User: The target is a WYL domain-containing protein from Streptomyces, possibly just one domain of it: MEERPSGLDVTVRVRRDRLDMFLRLTAFLPSEFLDDDGESEWATVRLTYGLLPETRQLLVFGDQVEVLSPPRVREELARAAASVTELYQRSGEAPG
The starting design is an 86-residue minibinder: NEEERELREALGRFRKLVAGFRESLKNLAEAIEEVGRSGGGDEEADRRLEDVAEEAALYVLIIKDQLEILREMAREYIRSLRRRRQ

Co-folded model of the target and the binder:
Amino acid sequence: MEERPSGLDVTVRVRRDRLDMFLRLTAFLPSEFLDDDGESEWATVRLTYGLLPETRQLLVFGDQVEVLSPPRVREELARAAASVTELYQRSGEAPG
Amino acid sequence: NEEERELREALGRFRKLVAGFRESLKNLAEAIEEVGRSGGGDEEADRRLEDVAEEAALYVLIIKDQLEILREMAREYIRSLRRRRQ
Repeated sequence: MEERPSGLDVTVRVRRDRLDMFLRLTAFLPSEFLDDDGESEWATVRLTYGLLPETRQLLVFGDQVEVLSPPRVREELARAAASVTELYQRSGEAPG
Repeated sequence: NEEERELREALGRFRKLVAGFRESLKNLAEAIEEVGRSGGGDEEADRRLEDVAEEAALYVLIIKDQLEILREMAREYIRSLRRRRQ
């Protein structure tokens, strides 16, 4: 293992039927497949992001990917998602 | 310089991401041909086309976000150089 000055290790679970696509879409990052029992609908993967804000990109996968650790990444995603929710709630009211 | 190093590393990640997107477009072209050859009679080919099209769309979303991050890092790099001039 080589040290990465700004590496941020993120552990996620991915729906197994989307795993191949997920791995291709995240191939630009260092990754490690963390297999579990193999019978779960979920597979576990560790990704190394360069910057905390880059982890927001995981939101493009919707409910097919969940960040398991670290807590600060879970918080980053939750904050980004809350902002989107507020936007659509206001947008639906403002035009009307 | 720390800001320059981080920017270069993020650009490297962006280049890899763009290369993956280009590959996904090649796969999309191939999937289109497969469906055309089968006339919609091959369920596996039809599903593959749908999957590759979805994958390409997701690439665009990720690319857009990474580019915005690069823009912010470029501004920070410029600011770091101006501070070092003093």
Where does it sit?

Expert: On a largely helical site, where target M21, L25, F28, V60 and F61 form a hydrophobic patch. Target R18 and R24 flank it on one side, and L51, P53, E54 and Q57 on the other. The binder's second helix makes most contacts, helped by its first. All structures and binding effects here are computed, not measured.

User: What does E9P+Y59P do to the binder?

Expert: Predicted affinity is far lower, and no reliable complex emerges. Binder E9 has no stable contact, while Y59 rests on target L25 and hydrogen-bonds to the R24 backbone. Prolines probably disrupt the helices, though either could be responsible. The start remains the parent sequence.

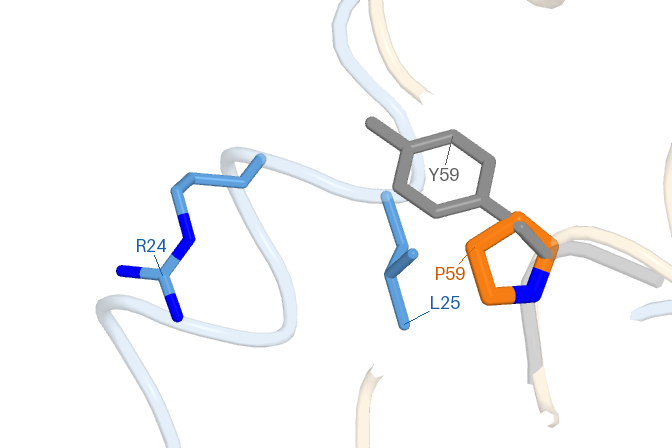
Y59P near target R24 and L25, with the old side chain gray, the new one orange and target residues blue. In every panel, a dashed line is a polar contact in that particular model; the text goes by what most predictions agree on, which may be fewer bonds.

User: And E54W, in the binder's second helix?

Expert: It is computed to be strongly unfavorable. Tryptophan trades a salt bridge with target R18 for packing against R18 and M21. Binder D51 picks up the bridge, but E55, Q66 and I69 each lose a contact, suggesting that the bulky ring displaces the helix.

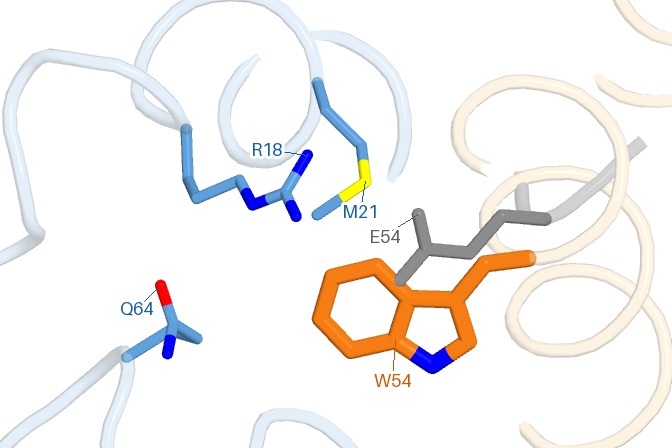
E54W with target R18, M21 and Q64.

User: How about Y59F?

Expert: Predicted affinity is higher, and this candidate becomes the parent sequence. Phenylalanine stays against target L25 but gives up the hydrogen bond to the R24 backbone. That bond may not repay the cost of taking a hydroxyl out of water.

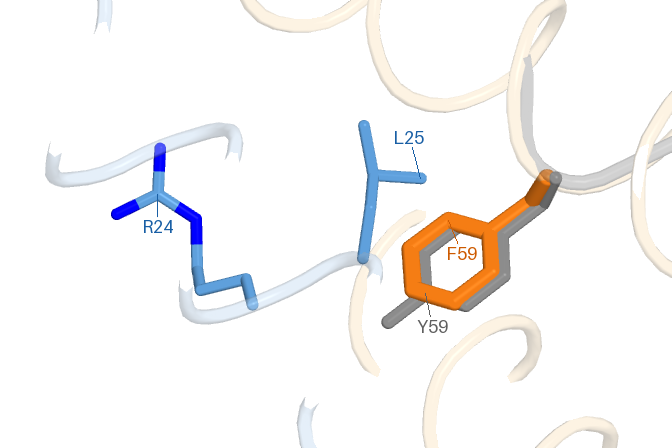
Y59F with target R24 and L25.

User: What happens with L58F?

Expert: The modelled interaction gets weaker. The ring adds target M21 and F61 to leucine's contacts with L25 and V60. However, binder I62 loses target Q57 and V60, and D65 loses its hydrogen bond to Q57. The extra bulk may prop the helix away.

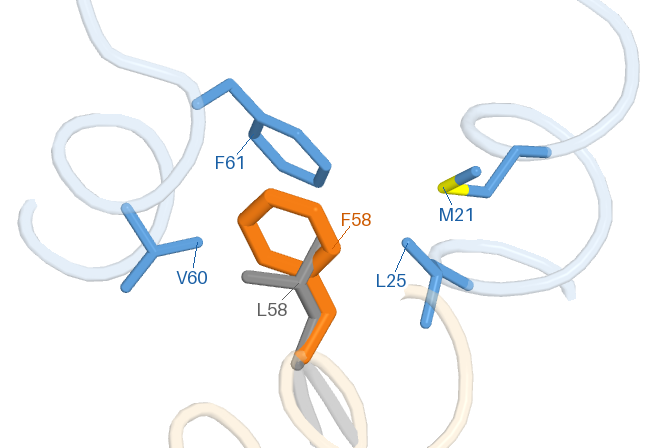
L58F with target M21, L25, V60 and F61.

User: R13K+Q66H+I69V?

Expert: The predicted effect is strongly negative. Binder R13 loses its salt bridge to target E54, and Q66 its hydrogen bonds to target E54 and Q57; both replacements only graze F28. Valine loses isoleucine's packing on target P53 and E54. The polar network unravels, with no single mutation isolated as the cause.

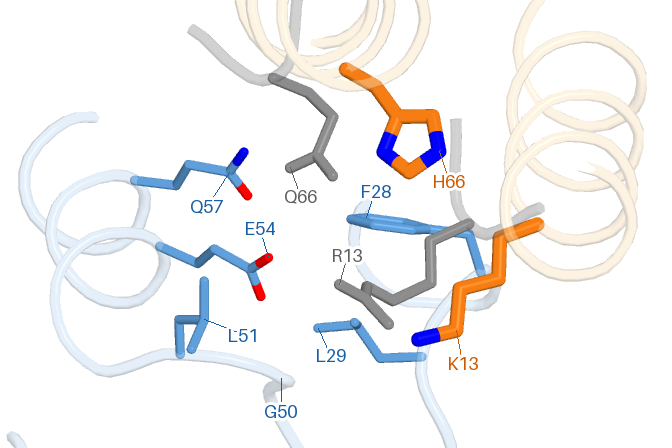
R13K and Q66H with target F28, L29, G50, L51, E54 and Q57.

User: What about K16L+E55R?

Expert: Predicted affinity is much lower. Binder position 16 touches target F28 either way. At 55, the salt bridge to target R24 gives way to two neighboring positive charges. Repulsion is a plausible cause, although K16L may contribute.

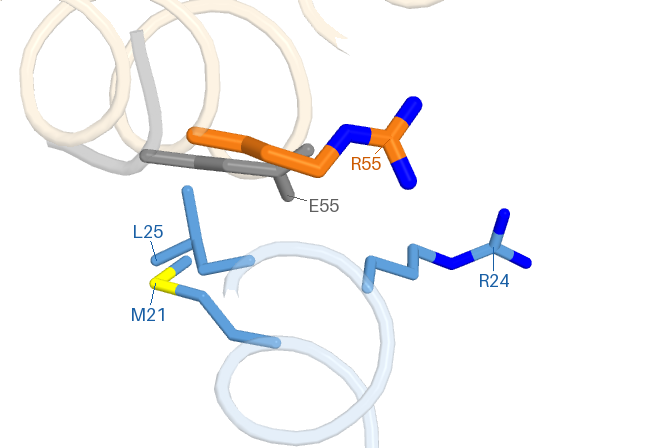
E55R with target M21, R24 and L25.

User: And F59M?

Expert: This is computed to be unfavorable. Methionine still reaches target L25, but binder I62 no longer does. A rigid ring may organize this packing better than a flexible chain.

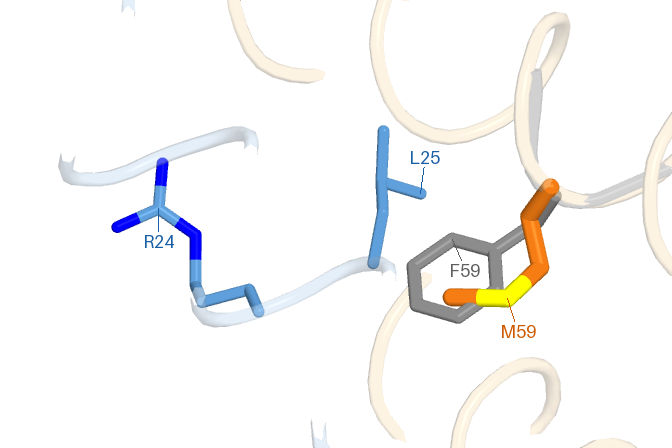
F59M with target R24 and L25.

User: What does I69T do?

Expert: The modelled interaction gets much weaker. Isoleucine lies against target P53 and E54, whereas the smaller, polar threonine just brushes E54. Binder I62, Q66 and M73 also lose contacts, so isoleucine appears to anchor this end of the interface.

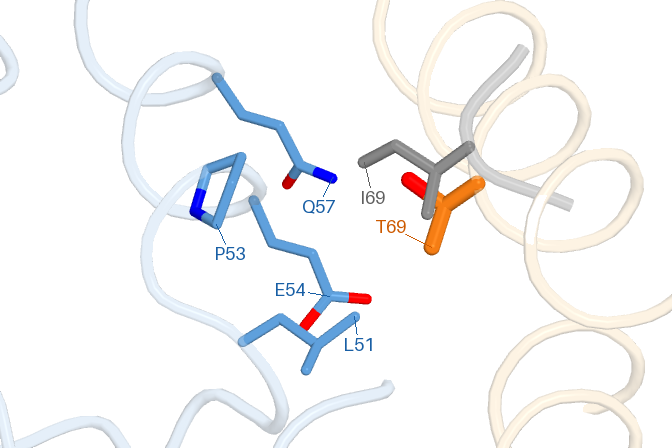
I69T with target L51, P53, E54 and Q57.

User: D65S+M73L?

Expert: The predicted effect is positive, making this the parent sequence. Serine keeps the hydrogen bond to target Q57, and leucine keeps the packing on L51. These unchanged contacts don't explain the gain. Removing a negative charge near target E54 might help, but neither mutation is tested alone.

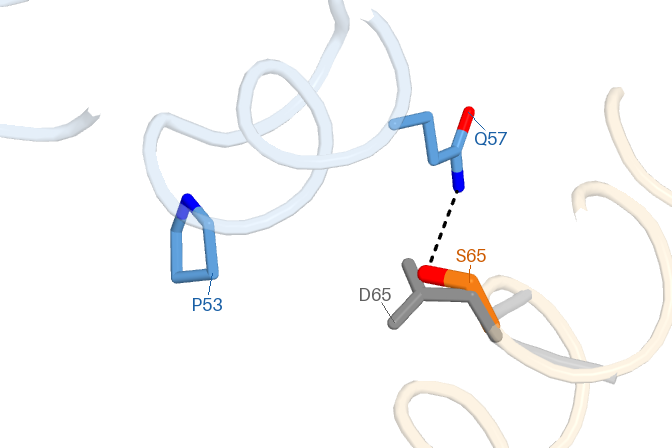
D65S with target P53 and Q57.

User: How does D51E+F59K+Q66R fare?

Expert: Predicted affinity is far lower, with no dependable placement of the binder. Its D51 only skims target M21, but F59 covers L25 and Q66 hydrogen-bonds to target E54 and Q57. Positive charges at those two closely fitted positions may be hard to accommodate.

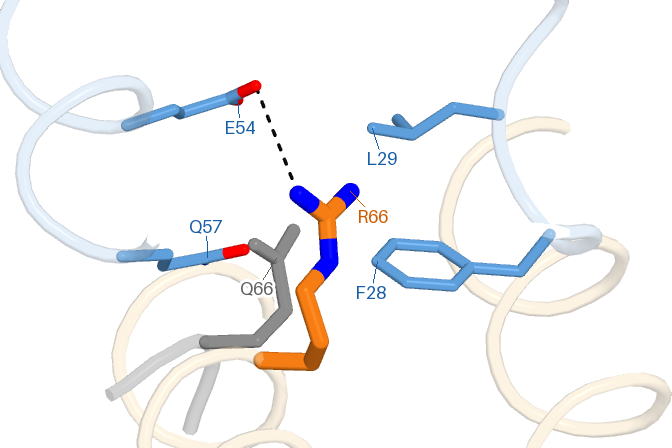
Q66R with target F28, L29, E54 and Q57.

User: And R13N+E55D+I69R?

Expert: The combination is computed to be highly unfavorable, and the binding arrangement is uncertain. It shortens the side chains that form salt bridges with target E54 and R24, and puts a charge where isoleucine meets target P53. Any of these could matter.

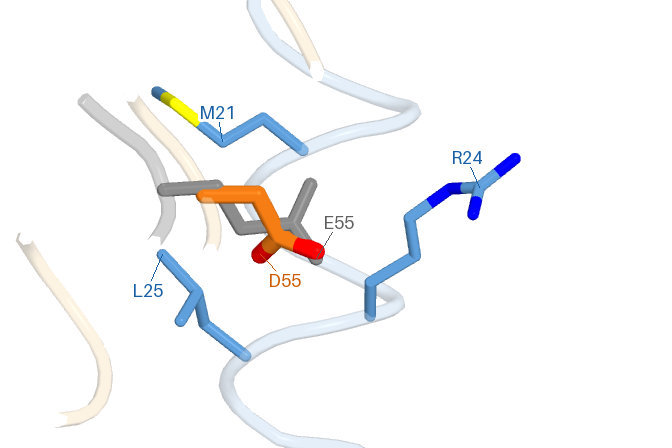
E55D with target M21, R24 and L25.

User: What about E2M?

Expert: Predicted affinity is essentially unchanged, and the parent sequence stays. Neither side chain makes lasting target contact from this spot at the beginning of the first helix.

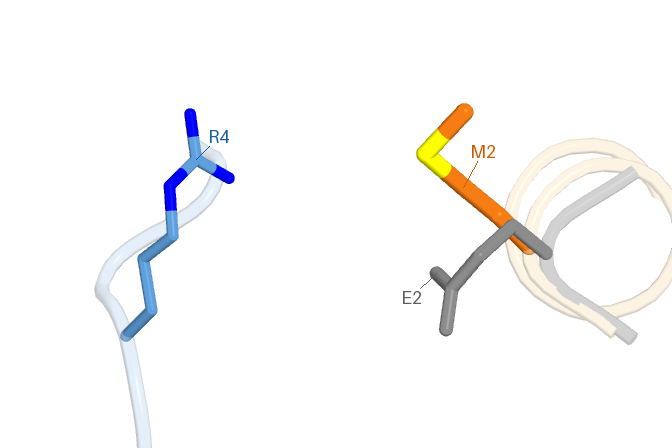
E2M with target R4.

User: E2H+E55N?

Expert: The modelled interaction gets weaker. Binder position 2 still has no stable contact. Asparagine at 55 keeps target M21 but loses L25 and the R24 salt bridge, while binder I69 loses target P53. The shorter, neutral residue at 55 is the likelier cause.

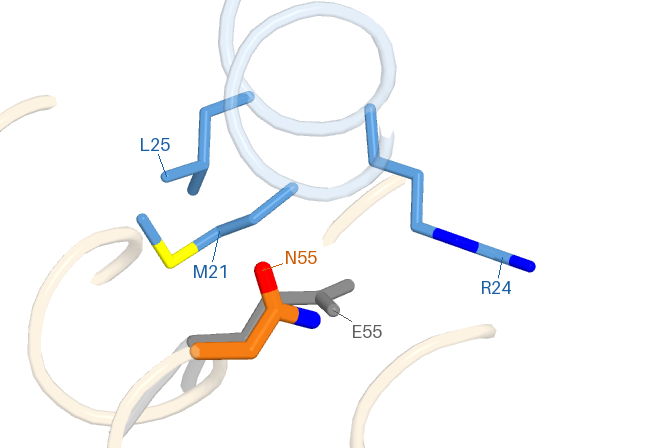
E55N with target M21, R24 and L25.

User: What comes of E6T+E54L in the binder?

Expert: The predicted effect is about neutral, so neither is kept. Threonine settles against target L51, which glutamate hardly reaches. Leucine exchanges the R18 salt bridge for contact with target M21, and binder L58 gains F61. New packing may offset the lost bridge, which suggests that tryptophan's problem here is its size.

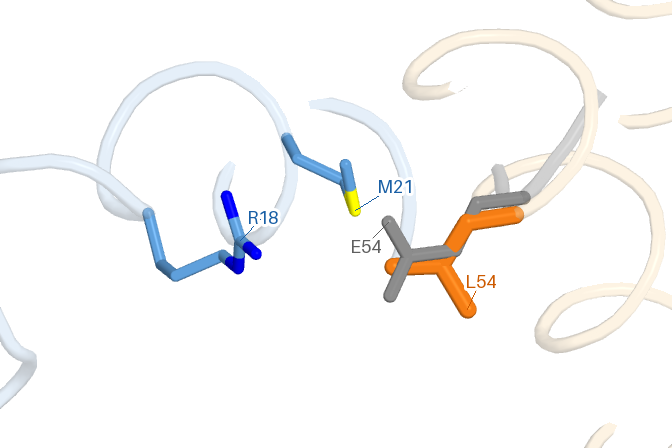
E54L with target R18 and M21.

User: And R13F?

Expert: Predicted affinity is lower. The ring contacts target F28, L29, Y49 and E54, but the salt bridge to that glutamate disappears and binder E9 ends up near its like charge. Binder Q66 also loses its hydrogen bond to target Q57. The added packing apparently cannot replace these polar interactions.

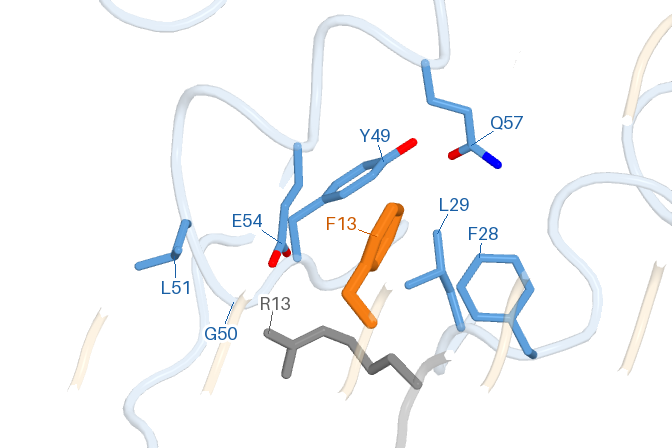
R13F with target F28, L29, Y49, G50, L51, E54 and Q57.

User: How about K16I+F59W+I62Q?

Expert: The predicted effect is very negative. Binder position 16 keeps target F28, and tryptophan touches R24 as well as L25, while binder E55 loses its packing against R24. Glutamine at 62 retains L25 and hydrogen-bonds to its backbone, but loses target F28, Q57 and V60. A polar group in this hydrophobic center may be costly, though the mutations aren't separated.

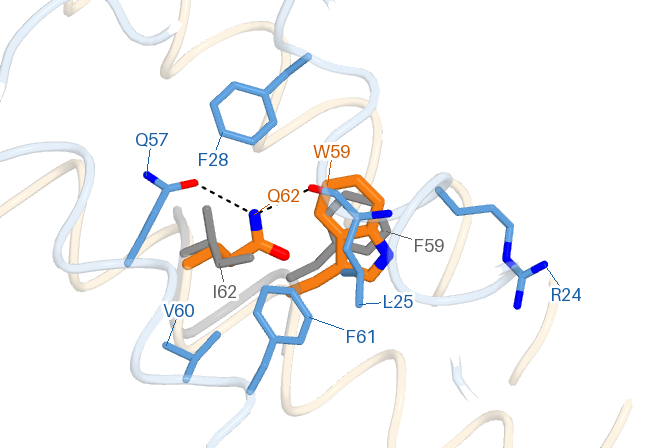
I62Q and F59W with target R24, L25, F28, Q57, V60 and F61.

User: L17M+E55L?

Expert: The pair is computed to be unfavorable. Methionine preserves the contact with target F28. Leucine keeps glutamate's packing against target M21, R24 and L25 but cannot form the salt bridge, which points to charge mattering at binder position 55.

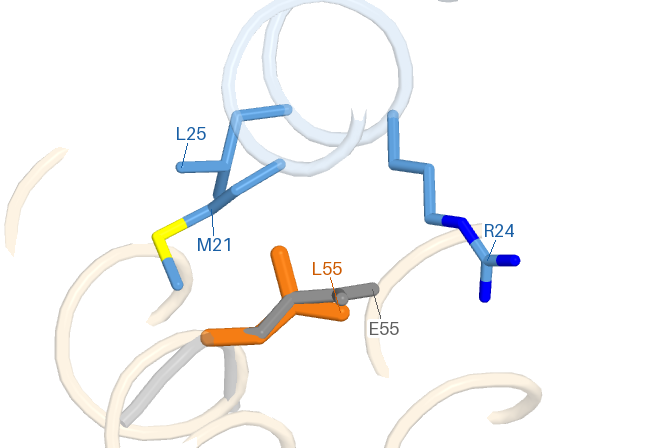
E55L with target M21, R24 and L25.

User: What does E6I+D51E+E72K do?

Expert: The modelled interaction gets stronger, and this candidate becomes the parent sequence. Isoleucine rests against target L51, which binder E6 only brushes. Glutamate at binder position 51 lightly touches target R24 as well as M21, and position 72 has no stable contact either way. Covering target L51 may help, but no mutation can be credited alone.

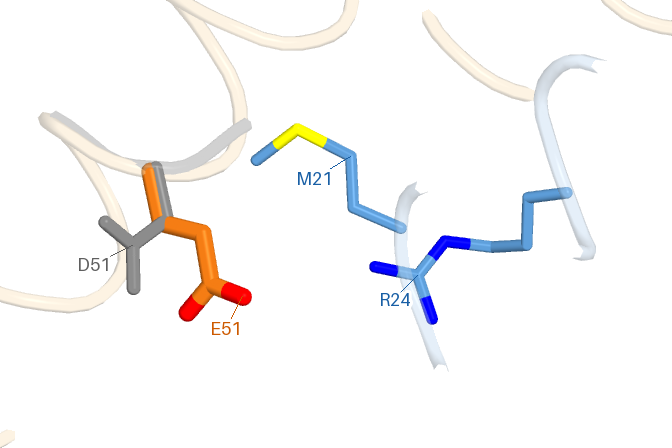
D51E with target M21 and R24.

User: Which design is best overall?

Expert: The one carrying E6I+D51E+Y59F+D65S+E72K+M73L. Its predicted affinity is far higher than the start's, and its interface is modelled with confidence: NEEERILREALGRFRKLVAGFRESLKNLAEAIEEVGRSGGGDEEADRRLEEVAEEAALFVLIIKSQLEILRKLAREYIRSLRRRRQ

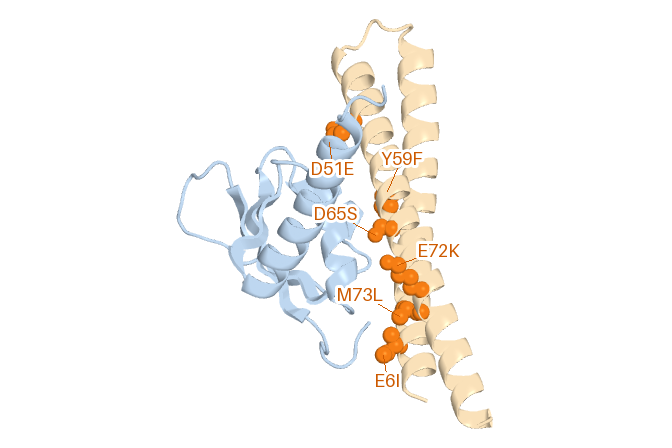
The final complex, with the target pale blue, the binder pale orange and side chains that differ from the start as orange spheres.

User: What does this target want from a binder?

Expert: The predictions favor a closely fitted hydrophobic center: binder L58, F59 and I62 over target L25, with L58, L61 and I62 against V60, and K16 and L17 beside F28. Binder I69 covers target P53, while I6 and L73 meet L51.

Around this, they favor complementary polar groups: binder R13 paired with target E54, binder E55 with target R24, Q66 hydrogen-bonding to target E54 and Q57, and S65 to Q57. Binder position 54 appears to accept glutamate or leucine.

They disfavor large rings at binder positions 13, 54 and 58, methionine at 59 and threonine at 69. On evidence from combined mutations, also avoid helix prolines, a polar residue at 62 and removing the negative charge at 55. Extra contact at one position can cost the fit of its neighbors.